This site on a type II restriction endonuclease from Enterobacterales asks a binder to do two kinds of chemistry at once. Its strands expose valine, threonine and tyrosine side chains that offer nonpolar surface, but among them lie glutamates, arginines and backbone groups that need polar partners when water is displaced.

Target sequence: MKAQNLKTACIKTLSKSELYDQREFNGVTALKNILGDENRVIETTFILRGSNVSCNASVTWYDARESHETRSEFRLYYESNPITELAVPGDNIVIGFDKKNIFTCILFKTNDEEHQGLIEQWTQIY

Starting antibody Fv: VH: QVQLVQSGAEVKKPGASVKVSCKASGYTFTDYDMHWVRQAPGQGLEWVGWIIVRINLTFYAQKFRGRVTMTRDTSISTAYMELSRLRSDDTAVYYCARAQDTGSAFIIHYWGRGTLVTVSS VL: QAVLTQPPSVSGAPGQRVTISCTGSSSNIGAGSFVHWYQQLPGTAPKLLIYGNNNRPSGVPDRFSGSKSGTSASLAITGLQAEDEADYYCQSLDRSLDGAVFGGGTQLTVL

A model of the two together, with the target as the first chain:
């Protein structure tokens, strides 16, 4: 992967549910390692790989089961933006902090040469 | 086209509570976040908090935690801010304000006219 | 007091250039947070003037511009006009407070 240097990043293939039903990514261990275990709001750069198209949008990391005594389920809610509006199921997304500590989401379309194929679970990458 | 219509001015005594309403029109209410910002007479803008309407999640400025509650009723496109245990230094104009159409929720584009809350003994 | 520091007042003659500074910290502007600017005419609600450091909403003339560097931001007004007499506020996200923070405001007087 070229053009963006992320310190710690995760990759996943986007599902229909994440894009169309929920507009959020389910929190798993890999995302918690990046984002922690407290609710937070983050200004984020969204980038379409293979183009000069980028935008900024807010994302919110939150515990969707906050009222539950023993269970937590963190999710990453994203505000609507031009980059995620181009996303379809099967595209890959890479998320992480860059060297300036700016949270960054990179969309790889299925026909992009850097697309890594089907990645069903959030997977740490460098 | 986007309109935010706030409830009328209120006069309260110290120790009371106030609930300000903000009725939205001209857009899909659940698609956008709502901020509350206050301004004391002759003073600057002070952020009170915000609500992510779609997921009903709130963040409050530390100064107001424990005294403020922000809610919404999606059936009537209305946001609310309730401030309890009022003090004289809570006298201010309280604005509701909606985030811009897309992107960062901290770009605050559409403002209500404000609601004057006066706290006096 | 205010998390973001602005001069309390600035002034200029019609046609001149003025700038308004906004100084933050490592938890807001210095952490890469974007800076937004608001104009408030007397007796009115604030109006978004600049967003995302240097972008103008529709209807804001190009004589208003913004910039950001390090922990500071600046609003520039060229070709100063009488109707520019207003209060101006900068605003950013503060990561340690998880919320918006405003500058103390700057009163612009057109001489």
């Amino acid at each position: 992967m070229k053009a963006q240097n992320l310190k710690t990043a995760c990759i996943k293939t986007l599902s229909k549910s994440e894009l169309y039903d929920q507009r959020e990514f389910n929190g798993v261990t890999a995302l918690k390692n990046i984002l922690g275990d407290e609710n937070r709001v983050i200004e984020t750069t969204f980038i379409l790989r293979g183009s000069n198209v980028s935008c900024n949008a807010s994302v919110t990391w939150y515990d969707a089961r906050e009222s539950h005594e023993t269970r937590s389920e963190f999710r990453l809610y994203y505000e609507s933006n031009p980059i995620t509006e181009l996303a379809v199921p099967g595209d890959n997304i890479v998320i992480g902090f860059d060297k300036k500590n700016i949270f960054t989401c990179i969309l790889f379309k299925t026909n992009d040469e850097e697309h890594q194929g089907l990645i069903e679970q959030w997977t740490q990458i460098y | 086209q986007v309109q935010l219509v706030q409830s009328g001015a209120e006069v309260k005594k110290p120790g009371a509570s106030v609930k300000v309403s903000c009725k939205a029109s001209g857009y899909t209410f659940t698609d956008y976040d709502m901020h509350w910002v206050r301004q004391a007479p002759g003073q600057g803008l002070e952020w009170v908090g915000w609500i992510i309407v779609r997921i009903n999640l709130t963040f409050y400025a530390q100064k107001f935690r424990g005294r403020v509650t922000m809610t919404r009723d999606t059936s009537i496109s209305t946001a609310y801010m309730e401030l309890s245990r009022l003090r004289s230094d809570d006298t201010a104009v309280y604005y509701c304000a909606r985030a811009q159409d897309t992107g960062s929720a901290f770009i605050i584009h559409y403002w209500g006219r404000g609601t004057l809350v006066t706290v006096s003994s | 007091q205010a998390v973001l520091t602005q001069p309390p007042s600035v002034s200029g003659a019609p046609g001149q250039r003025v700038t308004i500074s906004c100084t933050g910290s490592s938890s807001n502007i210095g952490a890469g947070s974007f800076v937004h600017w608001y104009q408030q005419l007397p007796g009115t609600a604030p109006k978004l003037l600049i967003y995302g450091n240097n972008n103008r909403p529709s209807g804001v003339p190009d004589r208003f511009s913004g910039s950001k560097s390090g922990t500071s931001a600046s609003l520039a007004i060229t070709g100063l006009q009488a109707e520019d007499e207003a209060d101006y506020y900068c605003q950013s996200l503060d990561r340690s407070l998880d919320g918006a923070v405003f500058g103390g405001g700057t009163q612009l007087t057109v001489l």

The structures and binding effects described here all come from computation, and none has been measured. Antibody residues carry H: for the heavy chain or L: for the light chain, while target residues have no prefix. Numbering runs sequentially along each chain rather than following an antibody scheme.

In the starting model, CDR-H2 lies across V41, T60, Y62 and Y77, CDR-H3 hydrogen bonds to S58 and S80, and the light chain meets E43. Each round mutates the baseline, the best design so far, and is compared with it.

## Round 1: H:S104→R / L:R95→L

H:S104→R / L:R95→L is predicted to bind far worse. In the baseline, H:S104 hydrogen bonds to S58, and L:R95 to the backbone of N101. The variant cannot be placed reliably on the target, so its contacts are unknown. Arginine may be too long for the serine's space, but either mutation could be responsible.

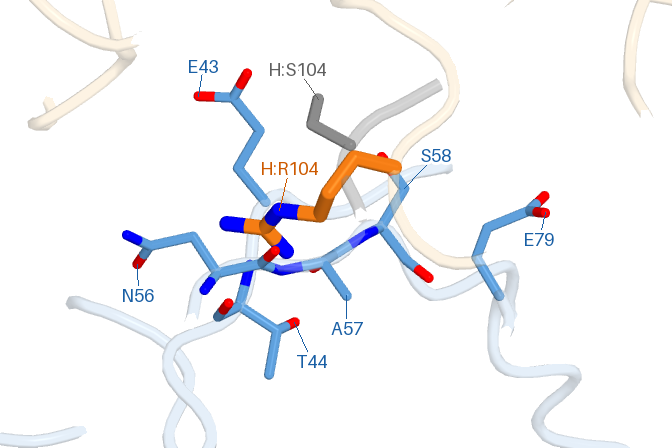
H:S104→R laid onto the baseline pose near E43, S58 and E79, with the old side chain gray, the new one orange and target residues blue. These views use one predicted model apiece and draw its polar contacts as dashes; a bond that most other predictions lack is treated as absent in the text.

## Round 2: H:D33→Y / H:I52→M

With H:D33→Y / H:I52→M, predicted affinity is much lower. H:D33 sits near the similarly negative E79, and H:I52 rests against T60 and Y77. No dependable complex emerges, so any relief of charge repulsion is presumably outweighed by the tyrosine's bulk or the loss of the isoleucine's shape.

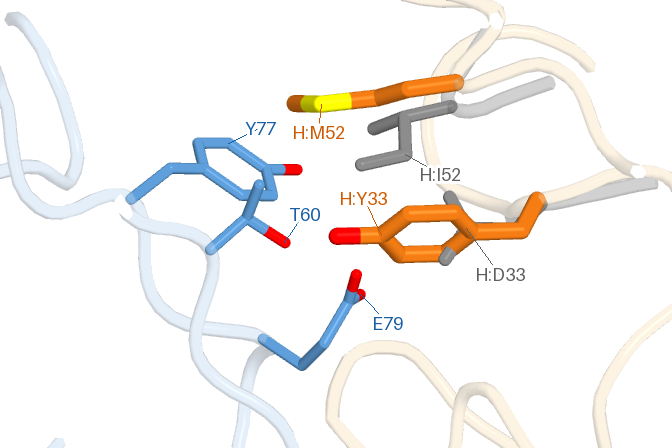
H:D33→Y / H:I52→M laid onto the baseline pose beside T60, Y77 and E79.

## Round 3: H:A105→V / L:S33→W

H:A105→V / L:S33→W is expected to hurt badly. H:A105 lies against E79 while its backbone hydrogen bonds to S58, and L:S33 only grazes E43. Both replacements are larger, which suggests crowding, although the variant's position is too uncertain to confirm it.

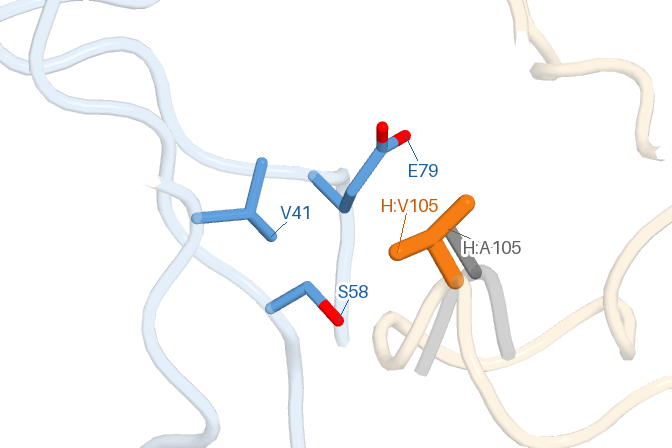
H:A105→V beside V41, S58 and E79.

## Round 4: H:R54→W

H:R54→W is predicted to bind worse. The arginine contacts Y77 but brings positive charge near R23. Tryptophan lies against both and hydrogen bonds to the Q22 backbone. Elsewhere, H:D31 gains a salt bridge with R23 and H:F59 reaches V41, while L:R95 loses its bond to N101. These mostly attractive changes do not explain the decline.

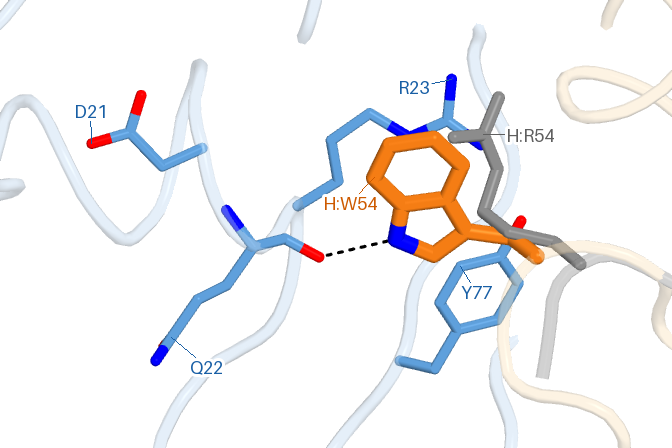
H:R54→W among D21, Q22, R23 and Y77.

## Round 5: H:R54→K / H:S104→T

Predicted affinity is far lower for H:R54→K / H:S104→T. Lysine retains the charge that lay near R23, and threonine retains a hydroxyl like the one that bonded to S58, yet no reliable binding geometry results. Even conservative mutations alter reach and branching, and either change might matter here.

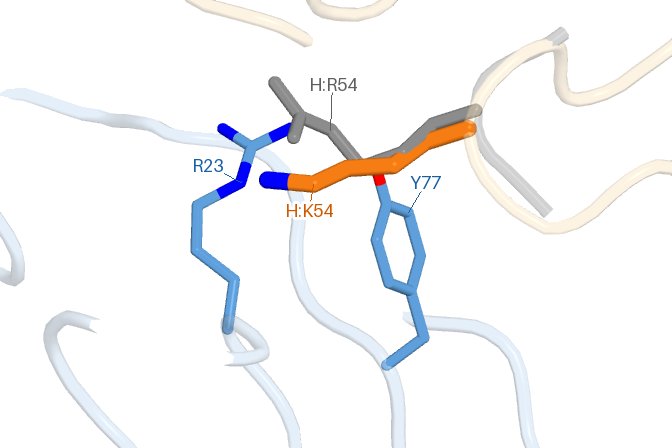
H:R54→K next to R23 and Y77.

## Round 6: H:G103→A / L:L93→Y

The pair H:G103→A / L:L93→Y is predicted to bind much worse. H:G103 shares a backbone-to-backbone hydrogen bond with S80, and L:L93 leans on E43. The new contacts cannot be established. Glycine permits close approaches and backbone angles that other residues resist, but the larger tyrosine is also a suspect.

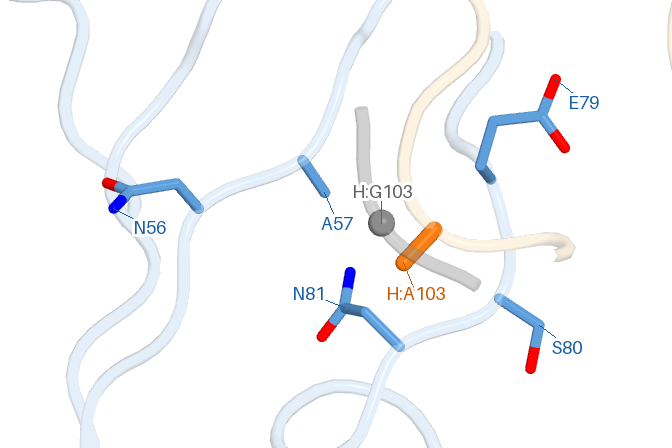
H:G103→A near N56, A57 and S80.

## Round 7: H:T102→V / L:R95→Q

H:T102→V / L:R95→Q leaves predicted affinity about the same and is not carried forward. Either residue at H:102 merely brushes S80. Glutamine at L:95 removes a positive charge near R40 but gives up the N101 hydrogen bond, only skimming R40 and I42. The gain and loss may cancel.

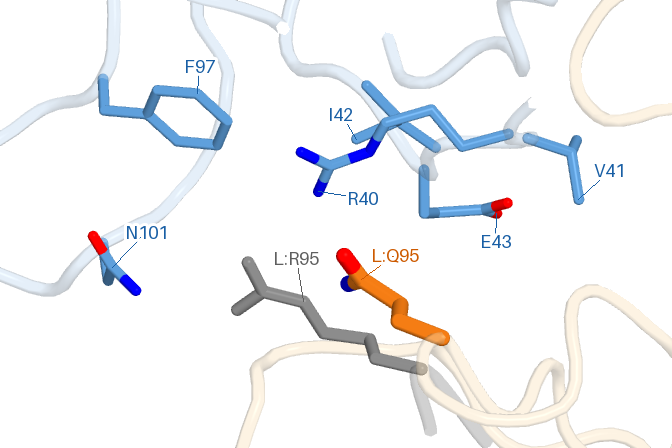
L:R95→Q with R40, I42 and N101.

## Round 8: H:R54→S

H:R54→S is expected to make little difference, so the baseline stands. Serine replaces packing against Y77 with a hydrogen bond to it and removes the charge near R23, while L:L93 gains contact with I42. Arginine therefore seems dispensable, although the tryptophan result indicates that not every replacement suits.

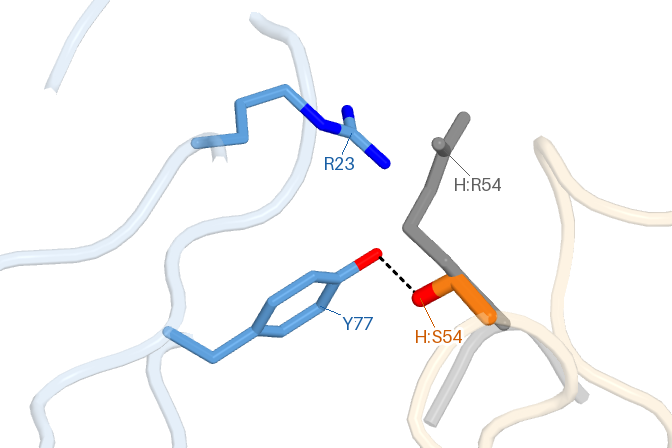
H:R54→S beside R23 and Y77.

## Round 9: H:G103→Y / L:S33→H

For H:G103→Y / L:S33→H, predicted affinity is much lower. Rings replace the glycine bonded to S80 and the serine at the edge of E43, and the complex can no longer be modelled with confidence. Lack of room is plausible at either position.

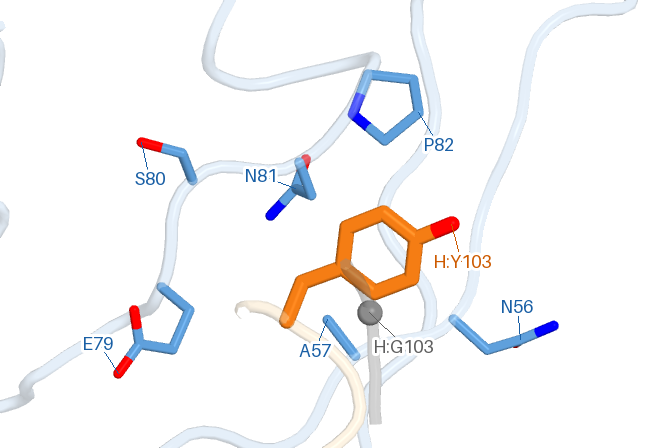
H:G103→Y near N56, S80 and P82.

## Round 10: H:T102→G / L:L93→Y

H:T102→G / L:L93→Y is expected to hurt severely. H:T102 has only glancing contact with S80 and N81, whereas L:L93 sits against E43, and the variant's placement is uncertain. Sharing L:L93→Y with round 6 casts suspicion on the tyrosine, though a new glycine could also loosen CDR-H3.

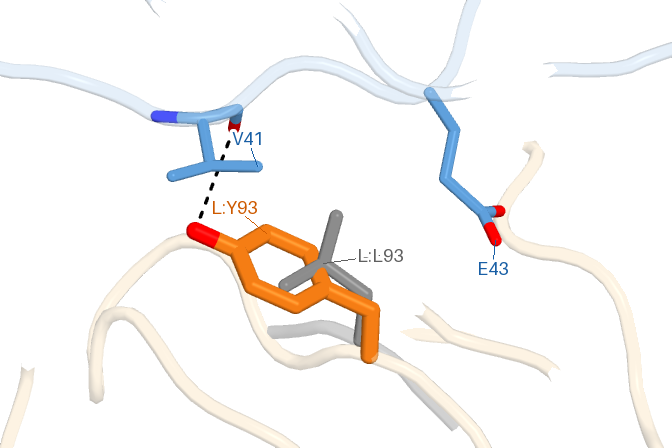
L:L93→Y next to V41 and E43.

## Round 11: H:I55→Y

H:I55→Y is predicted to bind far worse. The isoleucine nestles against Y62 and Y77, while the tyrosine variant finds no trustworthy fit. Here a single mutation accounts for the loss, probably because a long, hydroxyl-tipped ring cannot occupy the space of a compact, branched hydrocarbon.

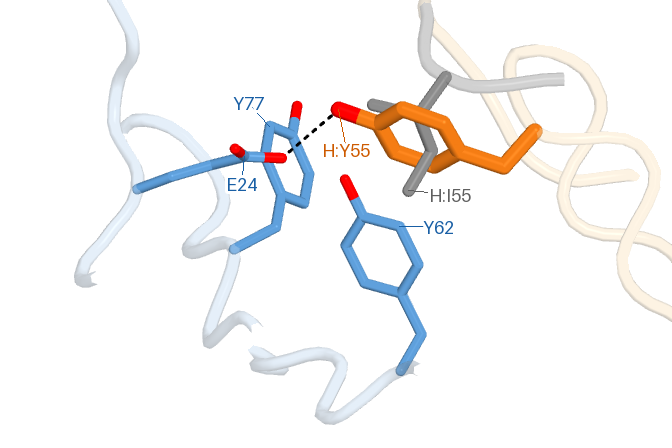
H:I55→Y among E24, Y62 and Y77.

## Round 12: H:G103→L

With H:G103→L, predicted affinity is far lower. The glycine's backbone bonds to S80, and with leucine no convincing complex forms. This isolates a position previously changed only in pairs. All three replacements fit the inference that the loop needs glycine's small size or conformational freedom.

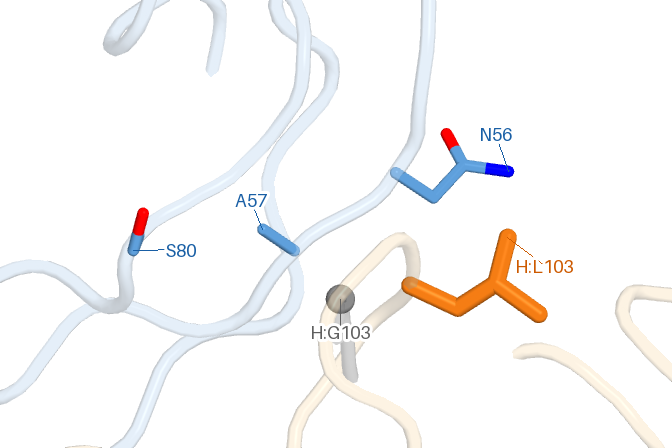
H:G103→L beside N56, A57 and S80.

## Round 13: H:S104→N / L:R95→Q

H:S104→N / L:R95→Q is predicted to bind better and becomes the baseline. Where serine bonded to S58, asparagine hydrogen bonds to E43 and lies against E43 and A57. Its amide is a good donor for a carboxylate. H:G103 switches its backbone partner from S80 to S58, and the H:D31 backbone gains a bond to R23.

L:Q95 sheds both the repulsion with R40 and the bond to N101, keeping no persistent contact. Since it also appears in the neutral round 7, asparagine is the likelier source of the gain, though neither mutation is tested alone.

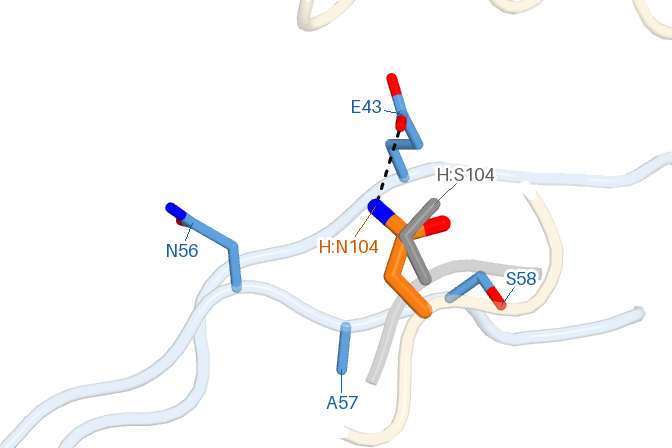
H:S104→N with E43, N56, A57 and S58.

## Round 14: L:D98→N

L:D98→N is expected to help, and it joins the baseline. Aspartate hydrogen bonds to the V41 backbone, whereas asparagine bonds to the backbones of both N39 and V41 and rests against R40. The H:D31 bond to R23 disappears. An amide can donate as well as accept hydrogen bonds, which probably suits this exposed backbone better than a carboxylate that only accepts.

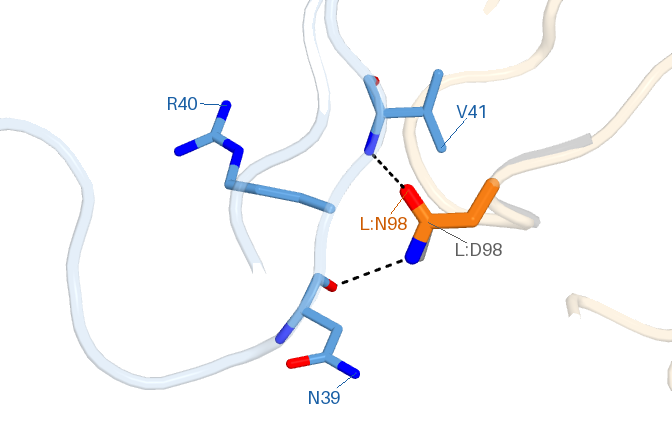
L:D98→N alongside N39, R40 and V41.

## Round 15: H:I55→P

Predicted affinity is much lower with H:I55→P. Proline still touches Y62 and Y77, but H:R54 loses its packing with Y77, H:F59 with N39, and L:N98 with R40. New contacts from L:L93 to I42 and L:N98 to V41 evidently do not compensate. Proline's constrained backbone may reshape CDR-H2, so shape seems to matter here, as it does with tyrosine.

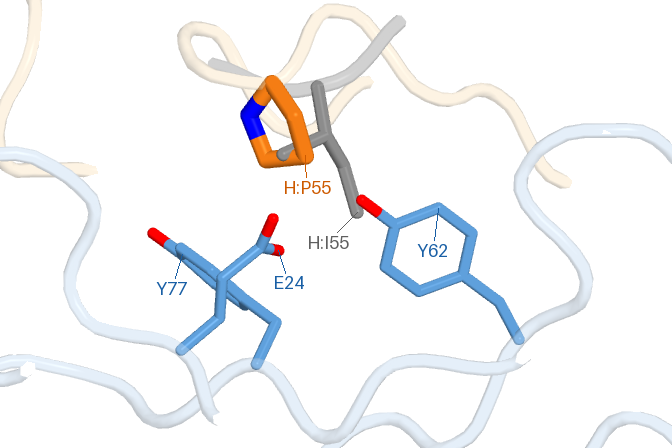
H:I55→P near E24, Y62 and Y77.

## Round 16: H:F106→Y / L:G32→K

H:F106→Y / L:G32→K is predicted to bind much worse. H:F106 covers V41, and L:G32 lies at the fringe of E43. Lysine might seem a natural partner for that glutamate, but no reliable arrangement is found. A buried tyrosine hydroxyl or the loss of glycine could each be costly.

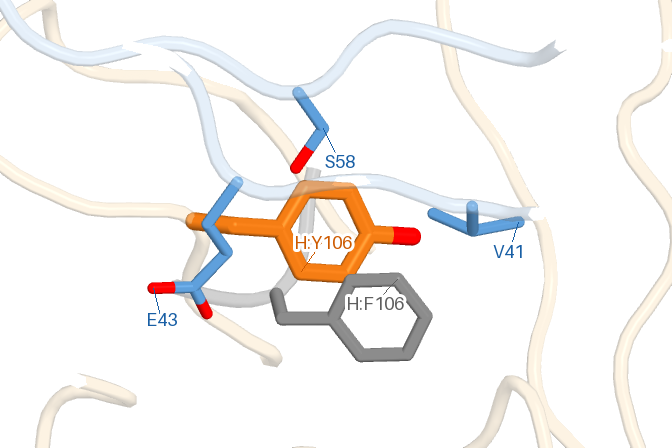
H:F106→Y beside V41, E43 and S58.

## Round 17: H:F59→Y / L:F34→L

H:F59→Y / L:F34→L is expected to hurt greatly. H:F59 lies across N39, V41 and T60, while tyrosine holds no lasting contact. Leucine at L:34 keeps the backbone bond to E43 and the contact with N56, and adds packing against E43. That points toward the tyrosine, although the mutations are not separated.

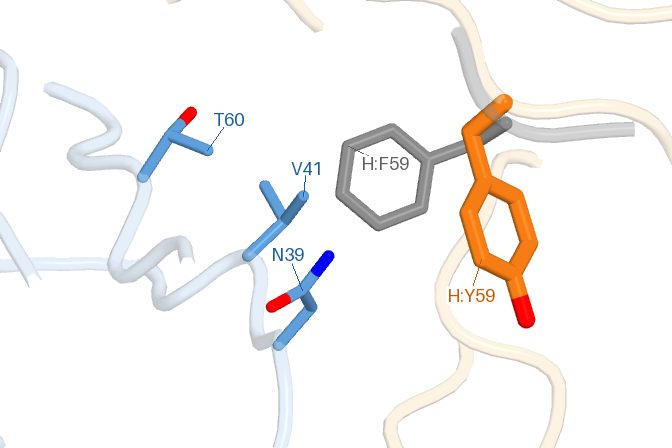
H:F59→Y with N39, V41 and T60.

## What the predictions favor

The best design overall carries H:S104→N / L:R95→Q / L:D98→N. It is predicted to bind far better than the start, with a confidently modelled interface.

Final sequence: VH: QVQLVQSGAEVKKPGASVKVSCKASGYTFTDYDMHWVRQAPGQGLEWVGWIIVRINLTFYAQKFRGRVTMTRDTSISTAYMELSRLRSDDTAVYYCARAQDTGNAFIIHYWGRGTLVTVSS VL: QAVLTQPPSVSGAPGQRVTISCTGSSSNIGAGSFVHWYQQLPGTAPKLLIYGNNNRPSGVPDRFSGSKSGTSASLAITGLQAEDEADYYCQSLDQSLNGAVFGGGTQLTVL

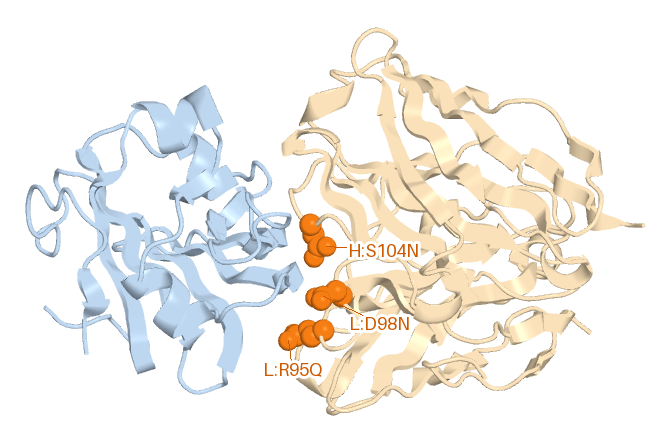
The final complex, with the target pale blue, the antibody pale orange and side chains that differ from the start as orange spheres.

The predictions favor closely fitted nonpolar side chains over the target's strands. H:I52, H:I55 and H:L57 cover the patch formed by T60, Y62 and Y77, while the aromatic H:W50, H:F59 and H:F106 surround V41. L:F34 and L:L93 border E43.

For the polar surface, they favor glycine at H:103 and alanine at H:105, whose backbones bond to S58. They also favor short, neutral amides at H:104, facing E43, and at L:98, facing the N39 and V41 backbones. Positive charge appears optional at H:54 and L:95.

The clearest things to avoid are bulk at H:103, tyrosine or proline at H:55 and, less severely, tryptophan at H:54. Tyrosine at H:59, H:106 or L:93 also looks unfavorable, though that evidence comes only from paired mutations. Overall, the models favor matching hydrogen-bond donors and acceptors at a similar side-chain size over adding bulk.